The starting design is a 77-residue, three-helix minibinder that sits against a spermidine/putrescine-binding periplasmic protein, using its first two helices and the loop that follows them.

Target: MEGNRIGRRTVLRTAGAVAAATALAGCGTATGSSSSGGGRKRIVVSNSGGAYNDALTKAIYEPFTKETGITVTTVNYQSAQVIAQVRQGRPQVDLMDNSLLIFQKMARLDCLEPVDHDRLKSAKGAGIAVHNLPEYAVGKNVWASLMAYRTDSLKRAPKSWADFWNTDAFKGPRSLQSAEVDLPELEFALLADGVPLDKLYPLDVDRAFKAMSRIRGDVKKFWNTGALPAVLLGRKEVVATSLWAGRADELIKQGQPVAYQWNGARRMTNGWGIPKGADNTDAAYKLIDFSLRPEVQAAFAKLYPGGPVVPGAVKLLSEDVLATLPTSPQNLKTGFDADVAWWDKNQEAVTKRWQEWADA

Starting binder: GLTEQDKVVKNILIIFFEKKAGEKELPTLEEFETFLIVFFSGDSGGQELYESTLKLIASTKDQAIEDFFEIIEELRQ

In silico complex, binder last:
Amino acid sequence: MEGNRIGRRTVLRTAGAVAAATALAGCGTATGSSSSGGGRKRIVVSNSGGAYNDALTKAIYEPFTKETGITVTTVNYQSAQVIAQVRQGRPQVDLMDNSLLIFQKMARLDCLEPVDHDRLKSAKGAGIAVHNLPEYAVGKNVWASLMAYRTDSLKRAPKSWADFWNTDAFKGPRSLQSAEVDLPELEFALLADGVPLDKLYPLDVDRAFKAMSRIRGDVKKFWNTGALPAVLLGRKEVVATSLWAGRADELIKQGQPVAYQWNGARRMTNGWGIPKGADNTDAAYKLIDFSLRPEVQAAFAKLYPGGPVVPGAVKLLSEDVLATLPTSPQNLKTGFDADVAWWDKNQEAVTKRWQEWADA
Amino acid sequence: GLTEQDKVVKNILIIFFEKKAGEKELPTLEEFETFLIVFFSGDSGGQELYESTLKLIASTKDQAIEDFFEIIEELRQ
């Protein structure tokens, strides 16, 4: 008796076709946003929460509220939540804080409003790099992936990714990032193989994986949380690791023999994006513009390891603070900016290849 | 009714389906898993949603998964 199987398949095919058609029509007809954050005296902003939100609150949101009377309400919505809200009819936030890569992805999905950069008077003549003022976002702060190492475990300090890859001269186990966490670290492999900073992109993926294979026997762990590299360093399980800037700060404050190496650091920018259909865009532009003032940029940089996108903020920071930031004059020269467009186009294929390479 | 998280997962599946409906080859589970990793890459709380999405799929009966891929195949002509 096969009638039940045939009937179920027919029902599921009909339901699936209706669901797909309904979903496409629903997504395509989602217009007319309603107020997502309440009245004009309140703006709803999404960000990643935690210590990042605490620093944003102190340096940006509270001073903004004091000056304008506009209350900032923060929510910890992931980009996927905002994408779903937009596609279903309306965003529940007026403004997002996230990476420029996420905003590139959201723009491709038609989930962002284009930014009218002429409305940002704090950006005019400020010297903000062009890649931090893209069509659908505004750069706010720069973070980095770089090297940290134990100063008590190596005869001399590694000064480059080439030194990191030279396991004969700089002996001991390493760790590197898993592609499950963020962008694969192919640029570090290419720098280690002698590709100049200004010739990294488009990435030679085959060459990068050959270089990854050369070091693989000395990689103890591909770390899969932002906290793990510092744990490995602190326990002396590795002599050197890639990590996000700031993640070894507690070890250094505790007097552990750990240092950062900034040569060849990969910079990424976090910034502002306006979800498609957001209702309170006037307040969004006021907040964005406020955040680009040099003194506001400097105040945030003092509280969180996020380099200013506004060069004028650098003058307001001590040498000790600048040494910890990706956009200090020295660190700007020796690092590079991740190519957001290249990664948006290529990340899926590279990640698939990384997984196959890692499992082999 | 659907929870907020269920609505998000449904939208992710729709986005993946739309992408793959324009391609000639049937998607694999590995391709979907890679899509999820990239989709949530660098986003706050993205790991939680990625894990929830995998749990939802893992709880789906094998026939529903087969029927999902058959629908994609029919839409490709």

On binder helix 1, Val8 and Ile15 rest against the target, while Glu18 and Lys19 form salt bridges with target Arg87 and Glu348. Helix 2 places Val38 against target Gln347, Glu348 and Thr351, and both Phe39 and Phe40 against target Ala80. In the loop, Asp43 hydrogen-bonds to target Ser79 and Asn98. All structures and binding outcomes here are computed rather than measured. Each design is compared with its parent, the best design so far.

The first design combines I12Y and F40D, and predicted binding is greatly reduced. In the parent, binder Ile12 only grazes target Ala80, whereas Phe40 lies against it. The variant cannot be placed reliably. A carboxylate is probably a poor partner for that methyl group, though the bulky tyrosine could also contribute.

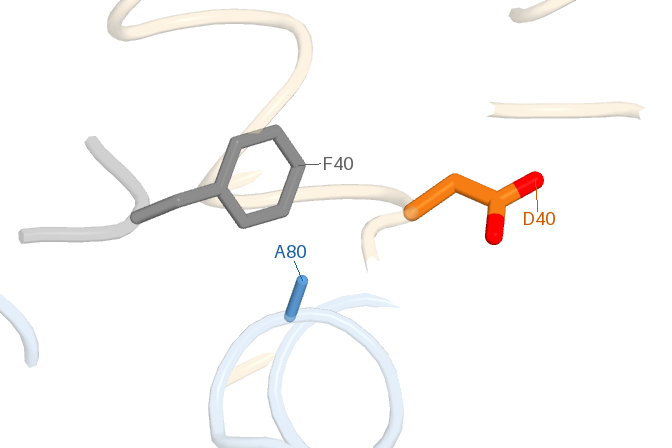
F40D beside target Ala80 on the parent's pose, with the old side chain gray, the new one orange and target residues blue. Throughout, dashed lines are the polar contacts of just the one model drawn; the text counts only contacts that most of the models share.

With K7R and I37L, the binder is more likely to bind, by the model, and this design becomes the parent. Binder residue 7 still skims target Ala84 and Gln88, and residue 37 still meets target Glu180. The pose shifts, adding a hydrogen bond from binder Glu4 to target Gln81 and bringing binder Phe35 against target Glu348, while other contacts lapse. Neither substitution's own contacts explain the gain.

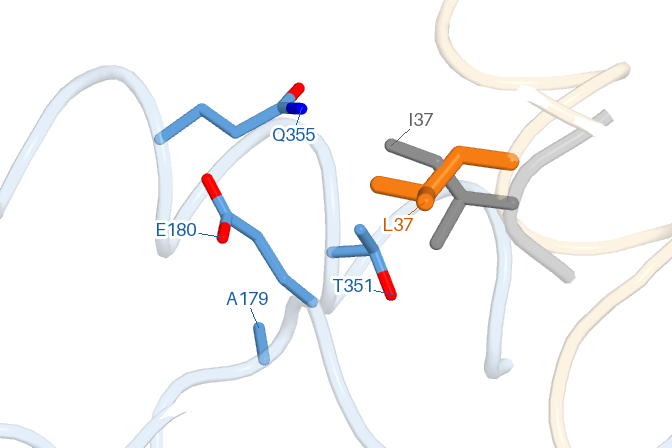
I37L with target Ala179, Glu180, Thr351 and Gln355.

V38D with D43P is expected to reduce affinity sharply, and no dependable pose emerges. Binder Val38 sits against target Glu348, where an aspartate would likely be repelled. Proline cannot make the side-chain hydrogen bonds that binder Asp43 forms with target Ser79 and Asn98. Either loss might be enough.

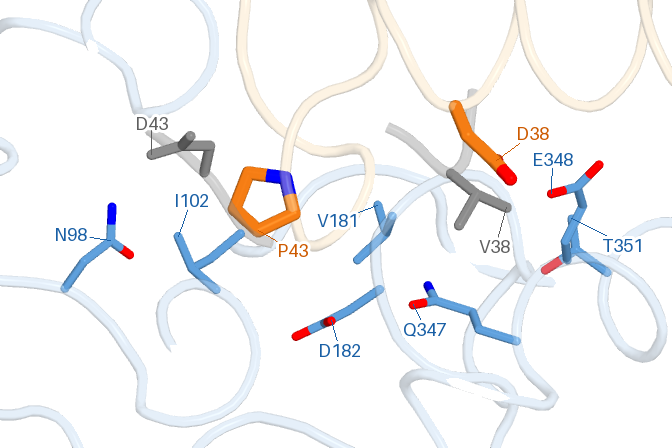
D43P and V38D on the parent's pose, near target Asn98, Ile102, Gln347, Glu348 and Thr351.

E18H and F39W together make the design far less likely to bind, by the model. The parent's Glu18 pairs with target Arg87, and its Phe39 fits against target Ala80 and Lys105. Histidine gives up the negative charge, and tryptophan may be too large, but without a trustworthy pose both explanations are tentative.

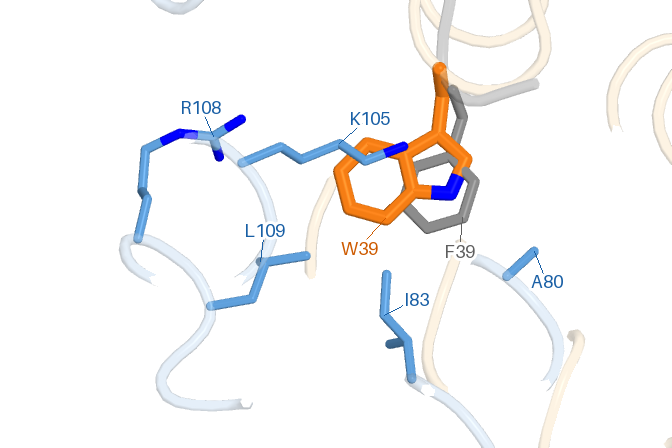
F39W on the parent's pose, among target Ala80, Ile83, Lys105, Arg108 and Leu109.

K19R plus D67L leaves predicted binding essentially unchanged, so the parent stays. Binder Arg19 keeps the salt bridge to target Glu348, suggesting that either positive side chain serves. As the pose shifts, binder residue 67 trades target Val11 for Thr22, with no evident benefit.

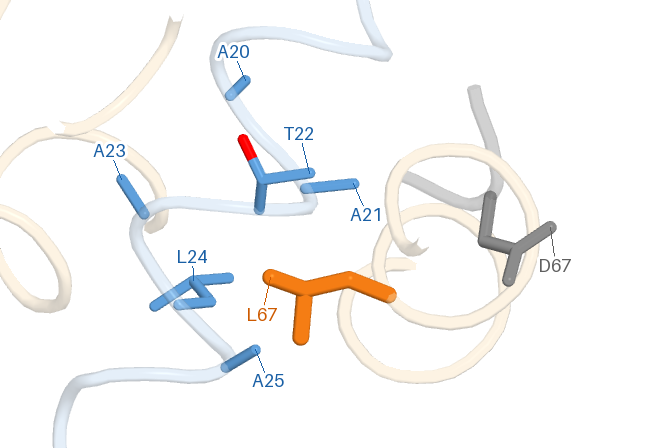
D67L beside target Ala20 through Ala25, with the parent overlaid on the new pose.

D6E, N11E and Q47H are expected to enhance affinity, and all three are carried forward. Binder Asn11 contacts target Ala84, and Glu11 keeps that contact while adding a salt bridge to target Arg87 and a hydrogen bond to target Gln88. The longer, charged side chain is a plausible source of the gain, since binder Glu6 and His47 only brush the target, but no design tests it alone.

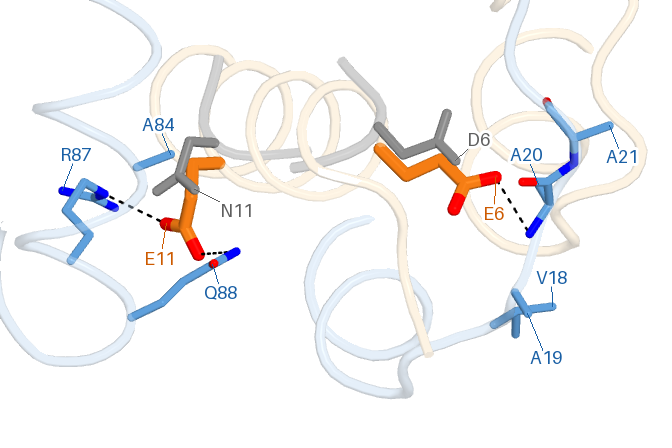
N11E and D6E with target Ala84, Arg87, Gln88 and Val18 through Ala21.

With F35N and A64D, predicted binding is reduced. Binder Asn35 still touches target Glu348, though with less nonpolar surface than phenylalanine offers. Binder Ala64 has glancing contact with target Arg13 and Thr14, while Asp64 finds no stable partner. Losing the ring may matter, but the shifted pose also gains contacts, leaving the cause unclear.

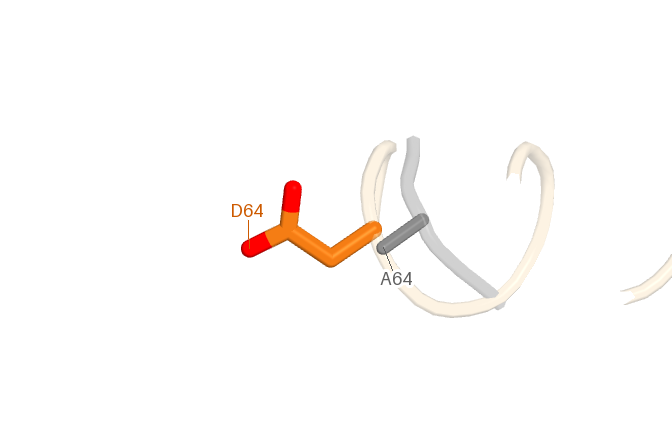
A64D, with the parent overlaid on the new pose and no target residue near enough to draw.

Combining K10E, F39L and Y50P is expected to reduce affinity substantially. The binder adopts a different pose. Its Phe39 lies against target Ala80, Ile83 and Leu109 in the parent, whereas Leu39 ends up at target Ala227. Binder residue 10 moves from the edge of target Gln88 to Gly7, and residue 50, previously without a regular partner, meets target Val181.

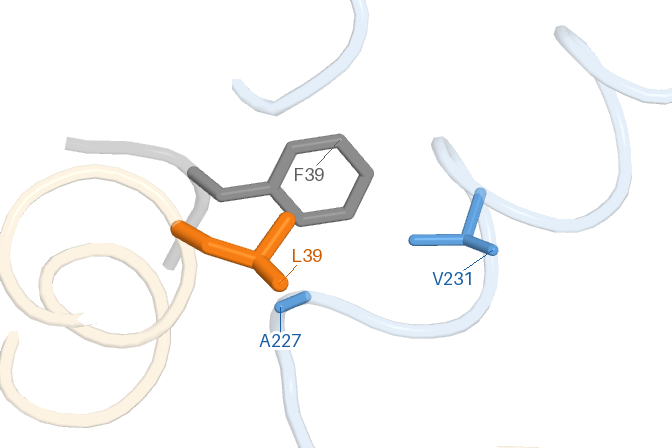
F39L near target Ala227 and Val231, with the parent overlaid on the new pose.

For F39L and Y50P without K10E, predicted binding is again greatly reduced. Binder Leu39 and Pro50 land at target Ala227 and Val181 as before, so the loss does not require K10E. Leucine may fill the phenylalanine's site poorly, or proline may distort the loop.

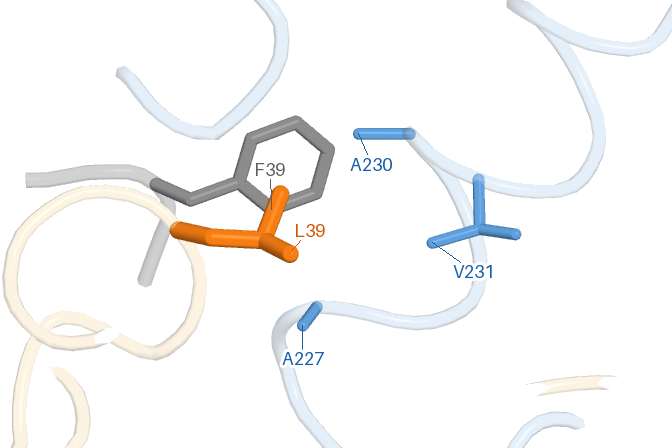
F39L with target Ala227, Ala230 and Val231, the parent superimposed on the new pose.

The design carrying K10E, Y50P and L56Q is much less likely to bind, by the model. These positions have little or no target contact in the parent. In the rearranged complex, binder Glu10 pairs with target Arg235, Pro50 meets target Glu180, and Gln56 hydrogen-bonds to target Asn224, so new contacts alone are no sign of progress. Y50P is common to this design and the previous two, which casts suspicion on proline's constrained backbone.

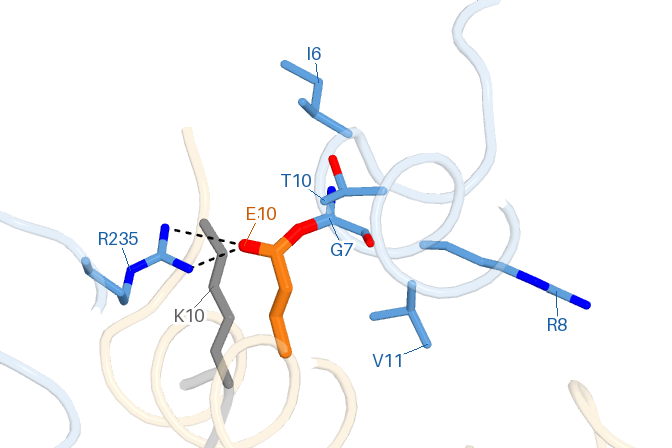
K10E near target Gly7, Val11 and Arg235, with the parent overlaid on the new pose.

When K10E is paired with L54E, predicted binding is improved, making this the new parent. Binder Lys10 only skirts target Gln88, but Glu10 hydrogen-bonds to it and rests against target Gly7 and Val11. Binder residue 54 has no lasting contact before or after. The pose is different, with binder Tyr50 now forming a backbone-to-backbone hydrogen bond with target Ser48. Credit cannot be divided between the substitutions, but the result strengthens the case against Y50P.

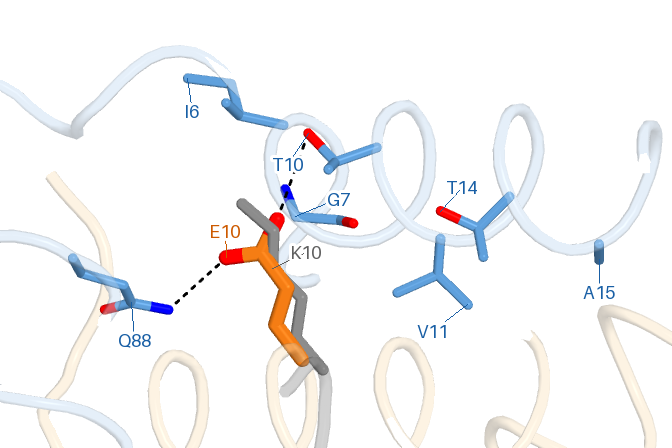
K10E with target Gly7, Thr10, Val11 and Gln88.

After L2Q, E6Q and D67A, predicted binding is about the same, and the parent is retained. Binder residues 2 and 6 both let go of target Asn4, and residue 67 has no steady partner either way. Binder Glu10 also loses its packing against target Gly7 and Val11, so these contacts near the target's N-terminus appear to contribute little.

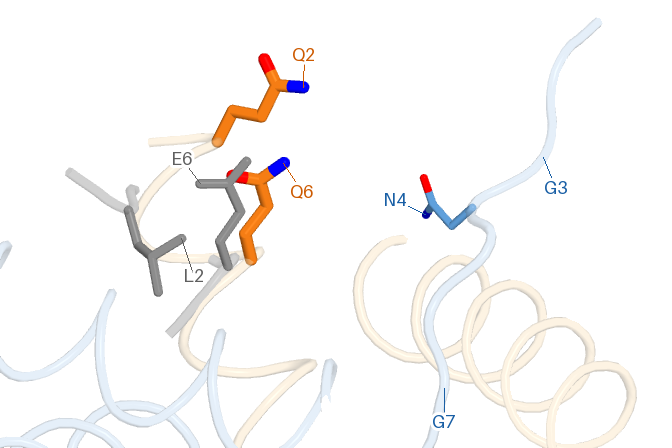
E6Q and L2Q with target Gly3, Asn4 and Gly7.

K19H, S44Y and L75I leave predicted binding effectively unchanged and are not kept. Binder His19 replaces the salt bridge to target Glu348 with a hydrogen bond, suggesting that a polar partner can suffice. Binder residue 44 exchanges marginal contact with target Trp244 for equally marginal contact with Val181, and residue 75 leaves target Ala15.

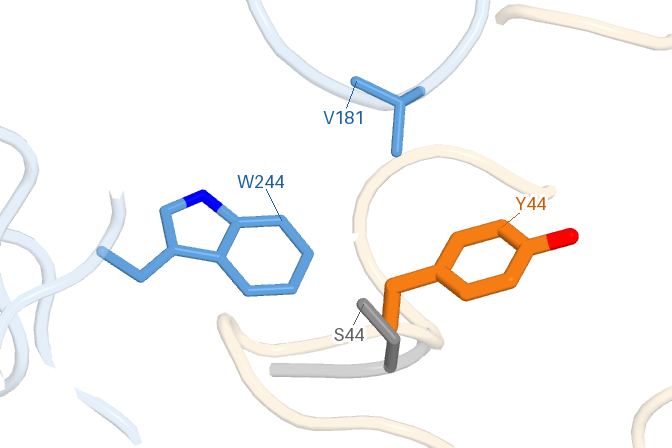
S44Y with target Val181 and Trp244.

V38Q with Y50T is expected to reduce affinity severely. Binder Val38 nestles against target Gln347, Glu348 and Thr351, whereas Gln38 holds no steady contact in the altered pose. Binder residue 50 leaves target Ser48, Gly49 and Gly50 for Glu180. Both polar replacements of Val38 accompany large losses, consistent with a need for a compact nonpolar group, although neither is tested alone.

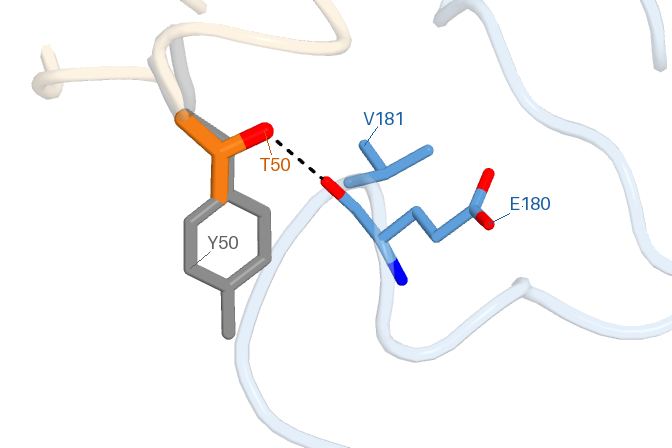
Y50T near target Glu180 and Val181, with the parent overlaid on the new pose.

The best design overall comes from the K10E and L54E step and carries D6E, K7R, K10E, N11E, I37L, Q47H and L54E. Its predicted binding is greatly improved over the start, and its interface is modelled with confidence.

Final binder: GLTEQERVVEEILIIFFEKKAGEKELPTLEEFETFLLVFFSGDSGGHELYESTEKLIASTKDQAIEDFFEIIEELRQ

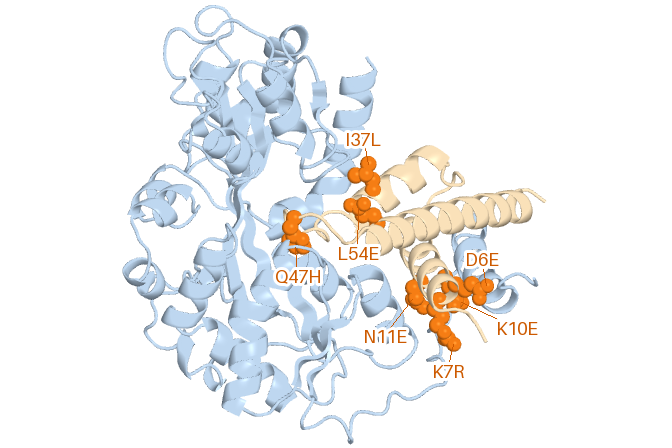
The whole final complex, with the target pale blue, the binder pale orange and side chains that differ from the start as orange spheres.

The predictions favor a binder whose first helix presents acidic side chains to target Arg87 and Gln88, through Glu10, Glu11 and Glu18, with a positive or hydrogen-bonding residue at binder position 19 for target Glu348. On helix 2, they favor compact, nonpolar Val38 against the target helix bearing Gln347 and Thr351, and Phe39 and Phe40 over target Ala80. In the binder's loop, they favor Asp43 for hydrogen bonds to target Ser79 and Asn98, and Tyr50 along target Ser48 to Gly50. Binder positions 2, 6, 44, 67 and 75 look tolerant of the substitutions tried.

Because substitutions come in groups, the warnings are inferences too. The predictions argue against polar or charged residues at binder positions 38 and 40, resizing Phe39, removing the rings at 35 and 50 or the charge at 18, and placing proline at 43 or 50.